Q: The target is a Rieske domain-containing protein from Marinifilaceae.

Its sequence: MEVIKLNRSIFQRILGKPATELPENNDFWSFTDSKITIKLSEANGLSKPDGAVRLEGKGLPNRIILVHGKKDQYQAYDNKCTHMGRRVDPVPGTETVQCCSVNCATFNQKGEVIDGPTKKPLKTHPVTLENDKLIITLN

The starting minibinder: SIERKRREFEGQLEDQEEALREGLFRPGSPAAKFLKKYIKLYKDLLELLASEKAAKKKYGQPITPKKMREYEAIFKAYMLRLLAIQEAEAQ

Modelled complex:
């Protein structure tokens, strides 16, 4: 199966520069007891399907990317490609995340490899919605 | 044109500096150290493009299209080497 590649310059891919920007601030989320709590109404990057937010710092063991998938379902992944450890980005309309590097390793919403040089799946984390809050439980 | 290339280099410099600021490279790694040298080369060229006095001091004349092509070849070689360093670090 051929995958759709994000339109990024070779220069950006060599730098490992993700298409998903850091959020303007980190006030919309917190991390405690292996759970990330997100105030969904304040997470502007998640307002539409294919939107994503990068969650970094605050004592997280690994970088996380949270993606607004189809049917208002949300997917959380370790934001660390299993090939070279670069960040991944959602590919609009495909329900996939794709490494920002030149090799474009691509993973489905279960973290299974669908294209690229790696054989190792990308780790995913359970996401639940409770009122206006998303809860990511880190494995 | 030289002006178009200058704008391209300015954008590339900003991307490189942003990559360091955002922690895309591990601090102190061989790739990060190499990228800092690469950034300096961009800054040196942009200074020469902004100052005919500086270019005349270094080369005896303003930056020519031929000299620009030499810099472009150097930048391409540096980019390929940066990629190789990153692959070695991932091993």
């Amino acid at each position: 199966m051929e995958v759709i590649k994000l339109n990024r310059s070779i220069f950006q891919r060599i730098l490992g520069k993700p298409a998903t920007e850091l959020p303007e601030n980190n006030d919309f989320w917190s991390f405690t007891d292996s759970k990330i709590t997100i105030k969904l109404s304040e997470a502007n990057g998640l307002s539409k399907p294919d939107g994503a937010v990068r969650l970094e710092g605050k004592g997280l063991p690994n970088r996380i990317i949270l993606v607004h998938g189809k049917k208002d379902q949300y997917q959380a992944y370790d934001n660390k490609c299993t090939h070279m450890g670069r960040r991944v980005d959602p590919v609009p309309g495909t329900e996939t995340v794709q490494c920002c590097s030149v090799n474009c390793a691509t993973f489905n919403q279960k973290g299974e490899v669908i294209d690229g040089p790696t054989k190792k799946p990308l780790k995913t984390h359970p996401v639940t919605l409770e009122n206006d809050k998303l809860i990511i439980t880190l494995n | 044109s030289i002006e178009r290339k200058r704008r391209e280099f300015e954008g590339q410099l900003e991307d490189q500096e942003e990559a360091l600021r955002e922690g895309l490279f591990r601090p102190g790694s061989p790739a990060a150290k190499f990228l800092k040298k690469y950034i300096k080369l961009y800054k040196d060229l942009l200074e020469l493009l902004a100052s005919e006095k500086a270019a005349k001091k270094k080369y005896g004349q303003p930056i020519t299209p031929k000299k620009m092509r030499e810099y472009e070849a150097i930048f391409k070689a540096y980019m390929l080497r940066l990629l190789a360093i990153q692959e070695a670090e991932a091993q």

A: Every structure and effect here is a computed prediction, with no laboratory measurement behind it.

Q: The first step is L24K. The binder's L24 sits in a loop and rests against target K17 and P18. What does lysine do there?

A: It brings a large predicted loss, and the binder can no longer be placed reliably on the target. Leucine probably suits the proline ring and the hydrocarbon stem of target K17, whereas lysine brings a positive charge beside another. The starting sequence remains the working design.

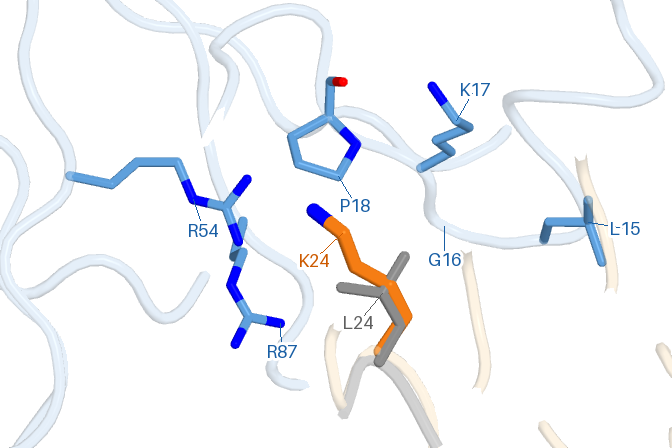
L24K overlaid on the earlier pose near target K17 and P18, with the old side chain gray, the new one orange and target residues blue. In every panel, a dashed line is a polar contact in that particular model; only those that persist from model to model count as bonds in the text.

Q: What about A90F, in the binder's fourth helix, where alanine touches target M84?

A: Predicted binding is about the same, so alanine stays. The ring reaches target H83 as well as M84, but the added contact brings no evident benefit.

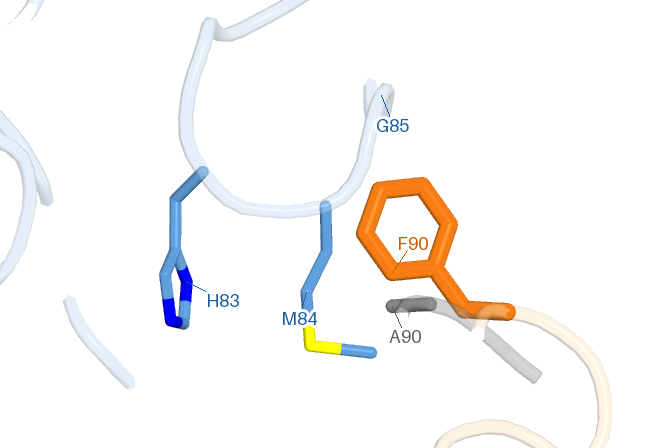
A90F beside target H83, M84 and G85.

Q: Binder Q16, in the first helix, lies against target F11 and L15. How does Q16L fare?

A: The prediction hardly moves, and the mutation is not kept. Leucine touches the same residues, while binder E18, L24 and L35 lose their packing against target K17, P18 and L15, respectively. Those losses may offset any benefit of a greasier side chain.

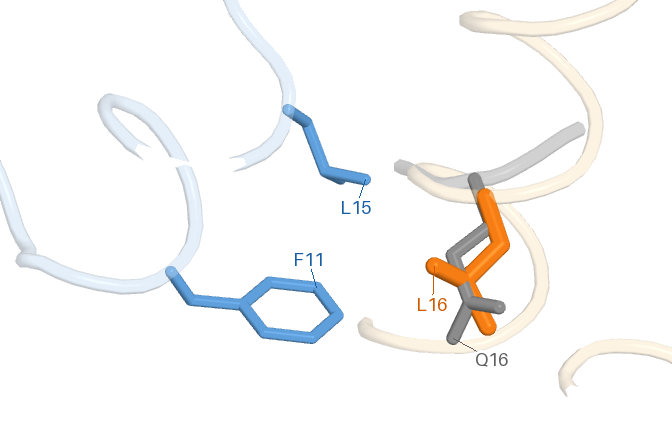
Q16L beside target F11 and L15.

Q: Binder L35, in the second helix, also meets target L15. What happens with L35Y?

A: It is predicted to weaken binding greatly, leaving no dependable bound arrangement. Tyrosine may be too bulky or too polar for a spot where two leucines meet. The working design keeps L35.

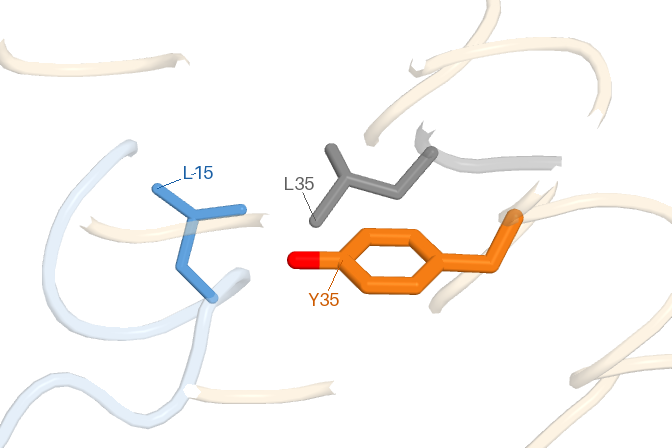
L35Y beside target L15.

Q: Next is E14K+M79A. Binder E14, in the first helix, has no stable target contact, while M79, in the fourth, leans on target F11 and I14. What is the result?

A: A predicted gain, and this becomes the working design. K14 makes no lasting contact either, A79 touches target I14 but not F11, and binder L35 loses target L15. A smaller residue at 79 might relieve crowding, or the charge reversal might help indirectly, but neither mutation can be credited alone.

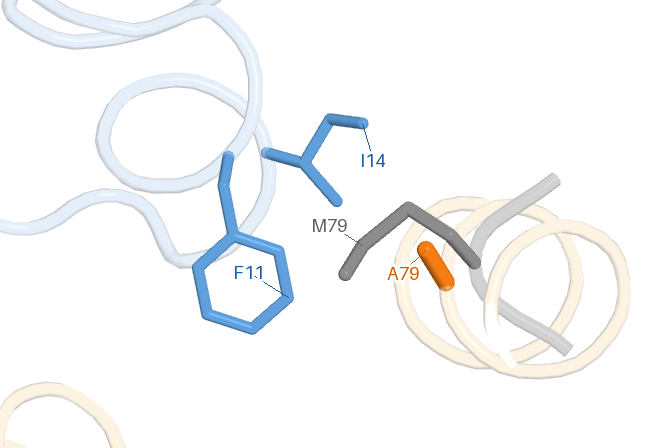
M79A beside target F11 and I14.

Q: And E22P+L24F? Binder E22, in the first helix, touches target L22 and forms a salt bridge with target R54. Binder L24 now nestles against target K17, P18 and R87.

A: This variant is predicted to bind far more weakly and is set aside. Its placement is too uncertain to read contacts from. Proline removes the negative charge and can disrupt a helix, while phenylalanine may not fit the leucine's space. Either could be responsible.

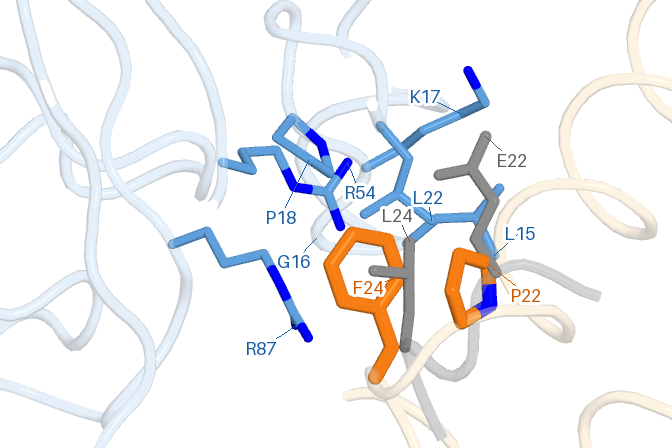
E22P+L24F overlaid on the earlier pose near target K17, P18, L22, R54 and R87.

Q: Binder Q16 still contacts target F11 and L15. What does Q16E do?

A: It leaves predicted binding essentially unchanged, so glutamine stays. Glutamate keeps both contacts, probably because its shape is so similar.

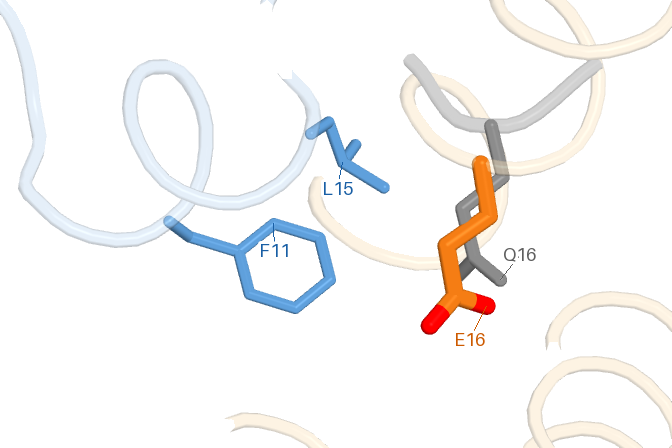
Q16E beside target F11 and L15.

Q: Suppose that same glutamine, against target F11 and L15, takes Q16L again, now with E14K+M79A present?

A: This time there is a large predicted loss, with no trustworthy placement, and Q16 is retained. Since leucine is tolerated in the starting sequence, its effect evidently depends on the rest of the binder. Positions 16 and 79 both border target F11 at the start, so changing both might unsettle that patch, though the contacts cannot confirm it.

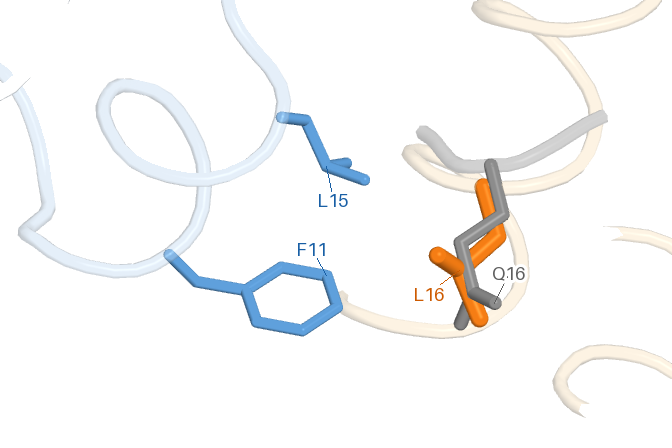
Q16L in the E14K+M79A background, beside target F11 and L15.

Q: Binder Y42, in the second helix, only grazes target F11. How does Y42L turn out?

A: It is predicted to weaken binding sharply and is dropped. No reliable complex emerges. So faint a contact hardly explains the result; the tyrosine may instead help hold the binder's helices in position.

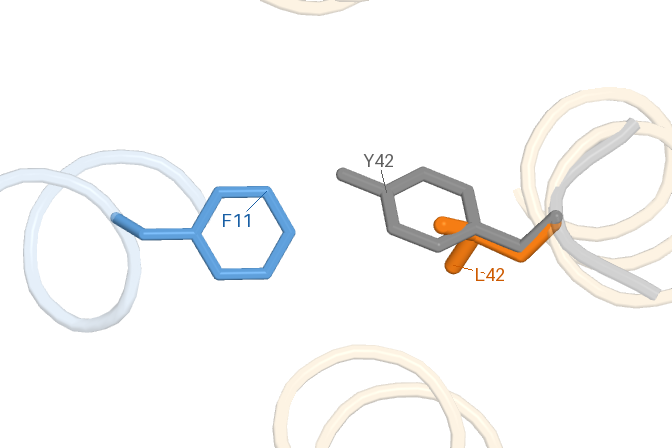
Y42L overlaid on the earlier pose near target F11.

Q: What of E22T+L82I? Binder E22 has its contact with target L22 and its salt bridge to target R54, and L82, in the fourth helix, brushes target L15.

A: The pair gives a predicted loss and is not carried forward. T22 only skims target L22 and R87, and I82 has no consistent contact. Binder D15 gains a salt bridge to target K17 and binder L83 reaches target V102, while binder E18 stops packing against target K17. Losing the bridge to target R54 is a plausible cause, but isoleucine may contribute.

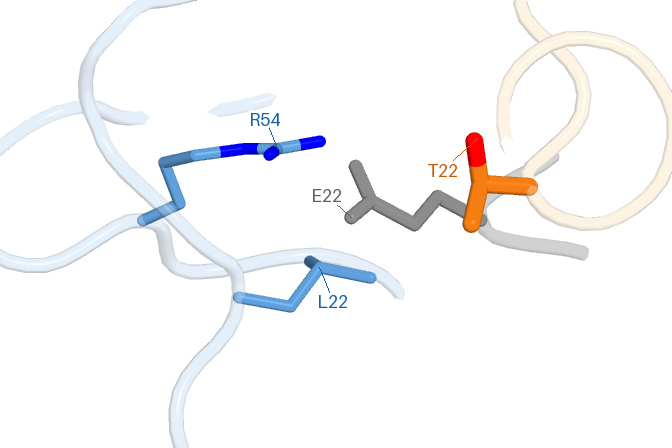
E22T beside target L22 and R54.

Q: Binder Q86, in the fourth helix, hydrogen-bonds to the target's R86. What follows from Q86E?

A: It is predicted to strengthen binding and joins the working design. The hydrogen bond becomes a salt bridge, and pairing opposite charges likely explains the gain. The backbone of binder L24 also hydrogen-bonds to target R86, and binder L35 and L82 meet target L15 and I14, respectively. Packing is lost between binder E18 and target K17, and between binder A79 and target I14.

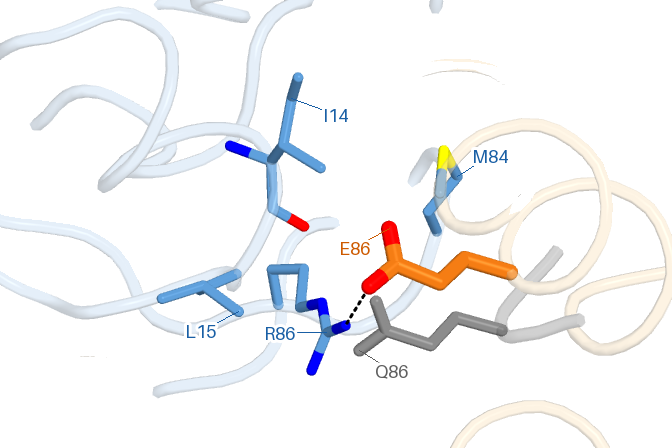
Q86E among target I14, L15, M84 and R86.

Q: In the binder's first helix, Q12 rests on target F11 and D15 on target K17. What does Q12V+D15Q give?

A: The variant is predicted to bind more weakly, so both original residues stay. V12 loses steady contact, and Q15 only brushes target Q12 and L15. Target K17 trades its salt bridge with binder E18 for one with binder E22. Valine's shorter reach or the removal of an acid near that lysine could each be the cost.

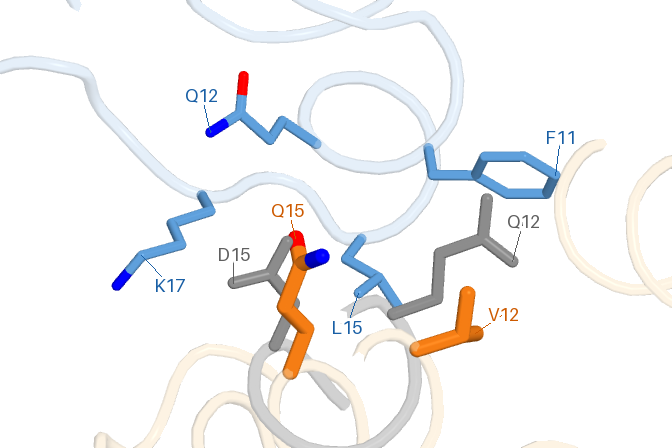
Q12V+D15Q near target F11, Q12, L15 and K17.

Q: Binder L45, in the second helix, makes no regular contact with the target. What about L45I?

A: With it the binder is predicted to bind more tightly, and it enters the working design. I45 has no regular contact either. Elsewhere, binder D15 gains a hydrogen bond to target Q12, and binder E18 packs against target K17 again. Target F11 now meets binder A79 and loses binder Q16 and Y38. The differently branched side chain may shift how the helices sit together, acting on the interface indirectly.

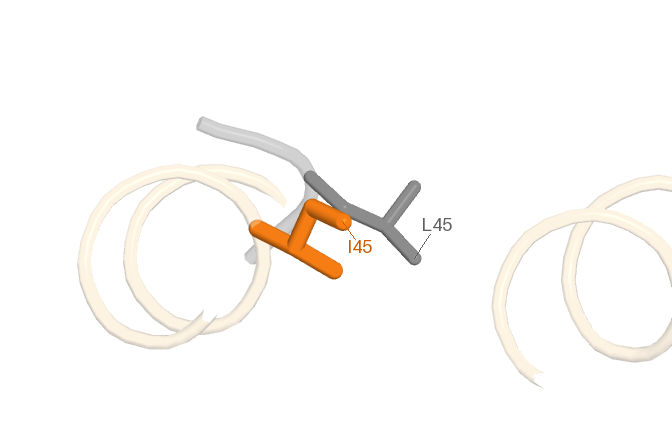
L45I, with no target residue close enough to be drawn.

Q: The binder's loop residue F25 lies against target L15. How does F25K do?

A: The predicted loss is large, with no credible bound position, and F25 stays. Lysine probably takes nonpolar cover away from target L15 while adding positive charge near a surface that already carries plenty.

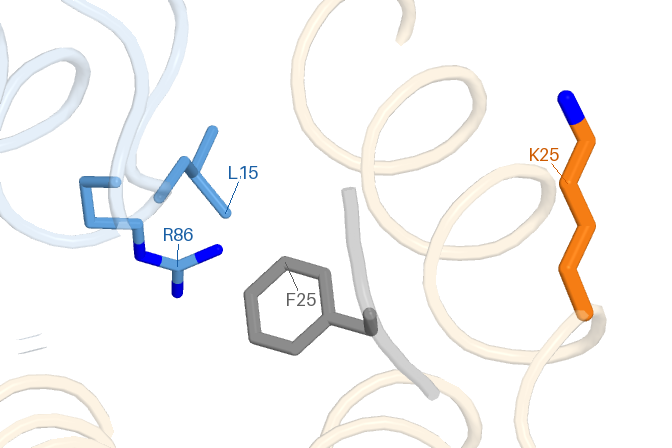
F25K overlaid on the earlier pose near target L15 and R86.

Q: And E86L, where the binder's glutamate forms the salt bridge with target R86?

A: Binding is predicted to be much weaker, so glutamate is kept. Leucine makes only glancing contact with target I14, M84 and R86, and the backbone hydrogen bond from binder L24 to target R86 disappears. The order at this position, glutamate over glutamine and leucine far below glutamate, fits an arginine that prefers a charged partner, accepts a polar one and gains little from a nonpolar one.

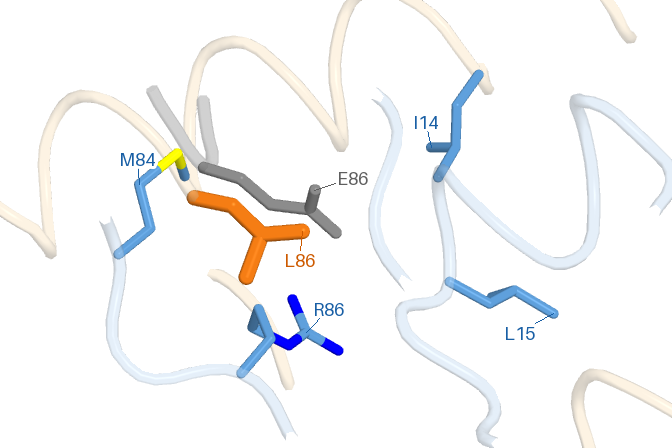
E86L among target I14, L15, M84 and R86.

Q: Binder A77, in the fourth helix, has no persistent target contact. What does A77R change?

A: Very little in predicted binding, and it is not adopted. Arginine finds no steady partner on the target either, presumably because this position lies outside the interface.

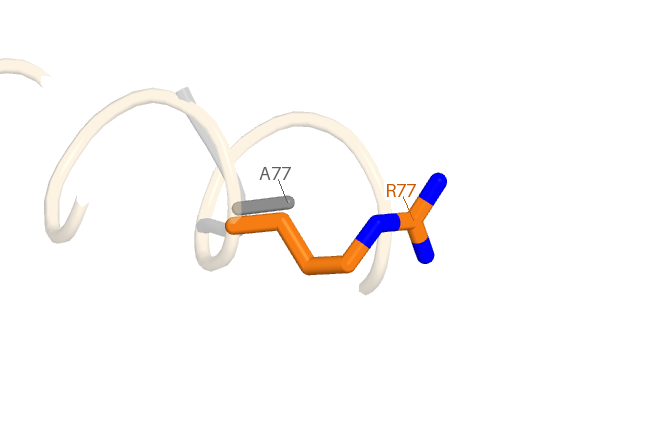
A77R, with no target residue near enough to be shown.

Q: Which design comes out best overall?

A: The one carrying E14K+L45I+M79A+Q86E. It is predicted to bind far more tightly than the start, and its interface is modelled with confidence.

Its sequence: SIERKRREFEGQLKDQEEALREGLFRPGSPAAKFLKKYIKLYKDILELLASEKAAKKKYGQPITPKKMREYEAIFKAYALRLLAIEEAEAQ

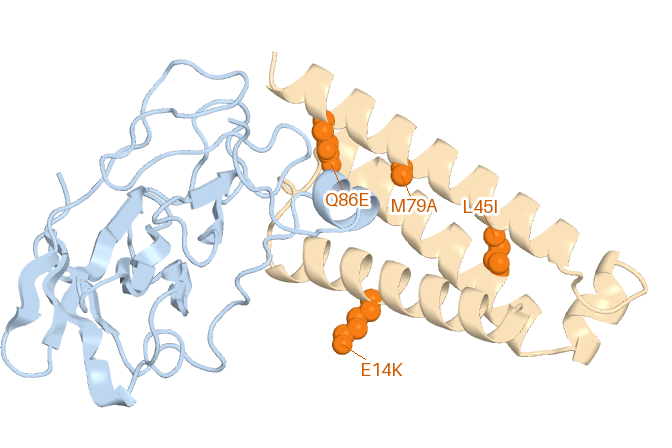
The whole final complex, with the target pale blue, the binder pale orange and the side chains that differ from the start as orange spheres.

Q: So what does this target want from a binder?

A: The predictions favor well-fitted, largely nonpolar cover for the target's helical F11, I14 and L15. Binder A19, F25 and L35 meet target L15, binder L82 and L83 meet target I14, and binder A79 meets target F11, with the binder's glutamines 12 and 16 also lying against this patch. Leucine is favored at binder position 24, against target K17, P18 and R87.

They also favor acids facing the target's positive residues: binder E18 with target K17, binder E22 with target R54 and, most clearly, binder E86 with target R86. Tyrosine at 42 and isoleucine at 45 are preferred despite little or no target contact, possibly as internal support.

The predictions argue against lysine at 24 or 25, tyrosine at 35, leucine at 42 or 86, and leucine at 16 once E14K+M79A is present. Removing the acids at 15 or 22 looks risky too, though that evidence comes only from paired mutations. Extra bulk at 77 or 90 brings no predicted gain.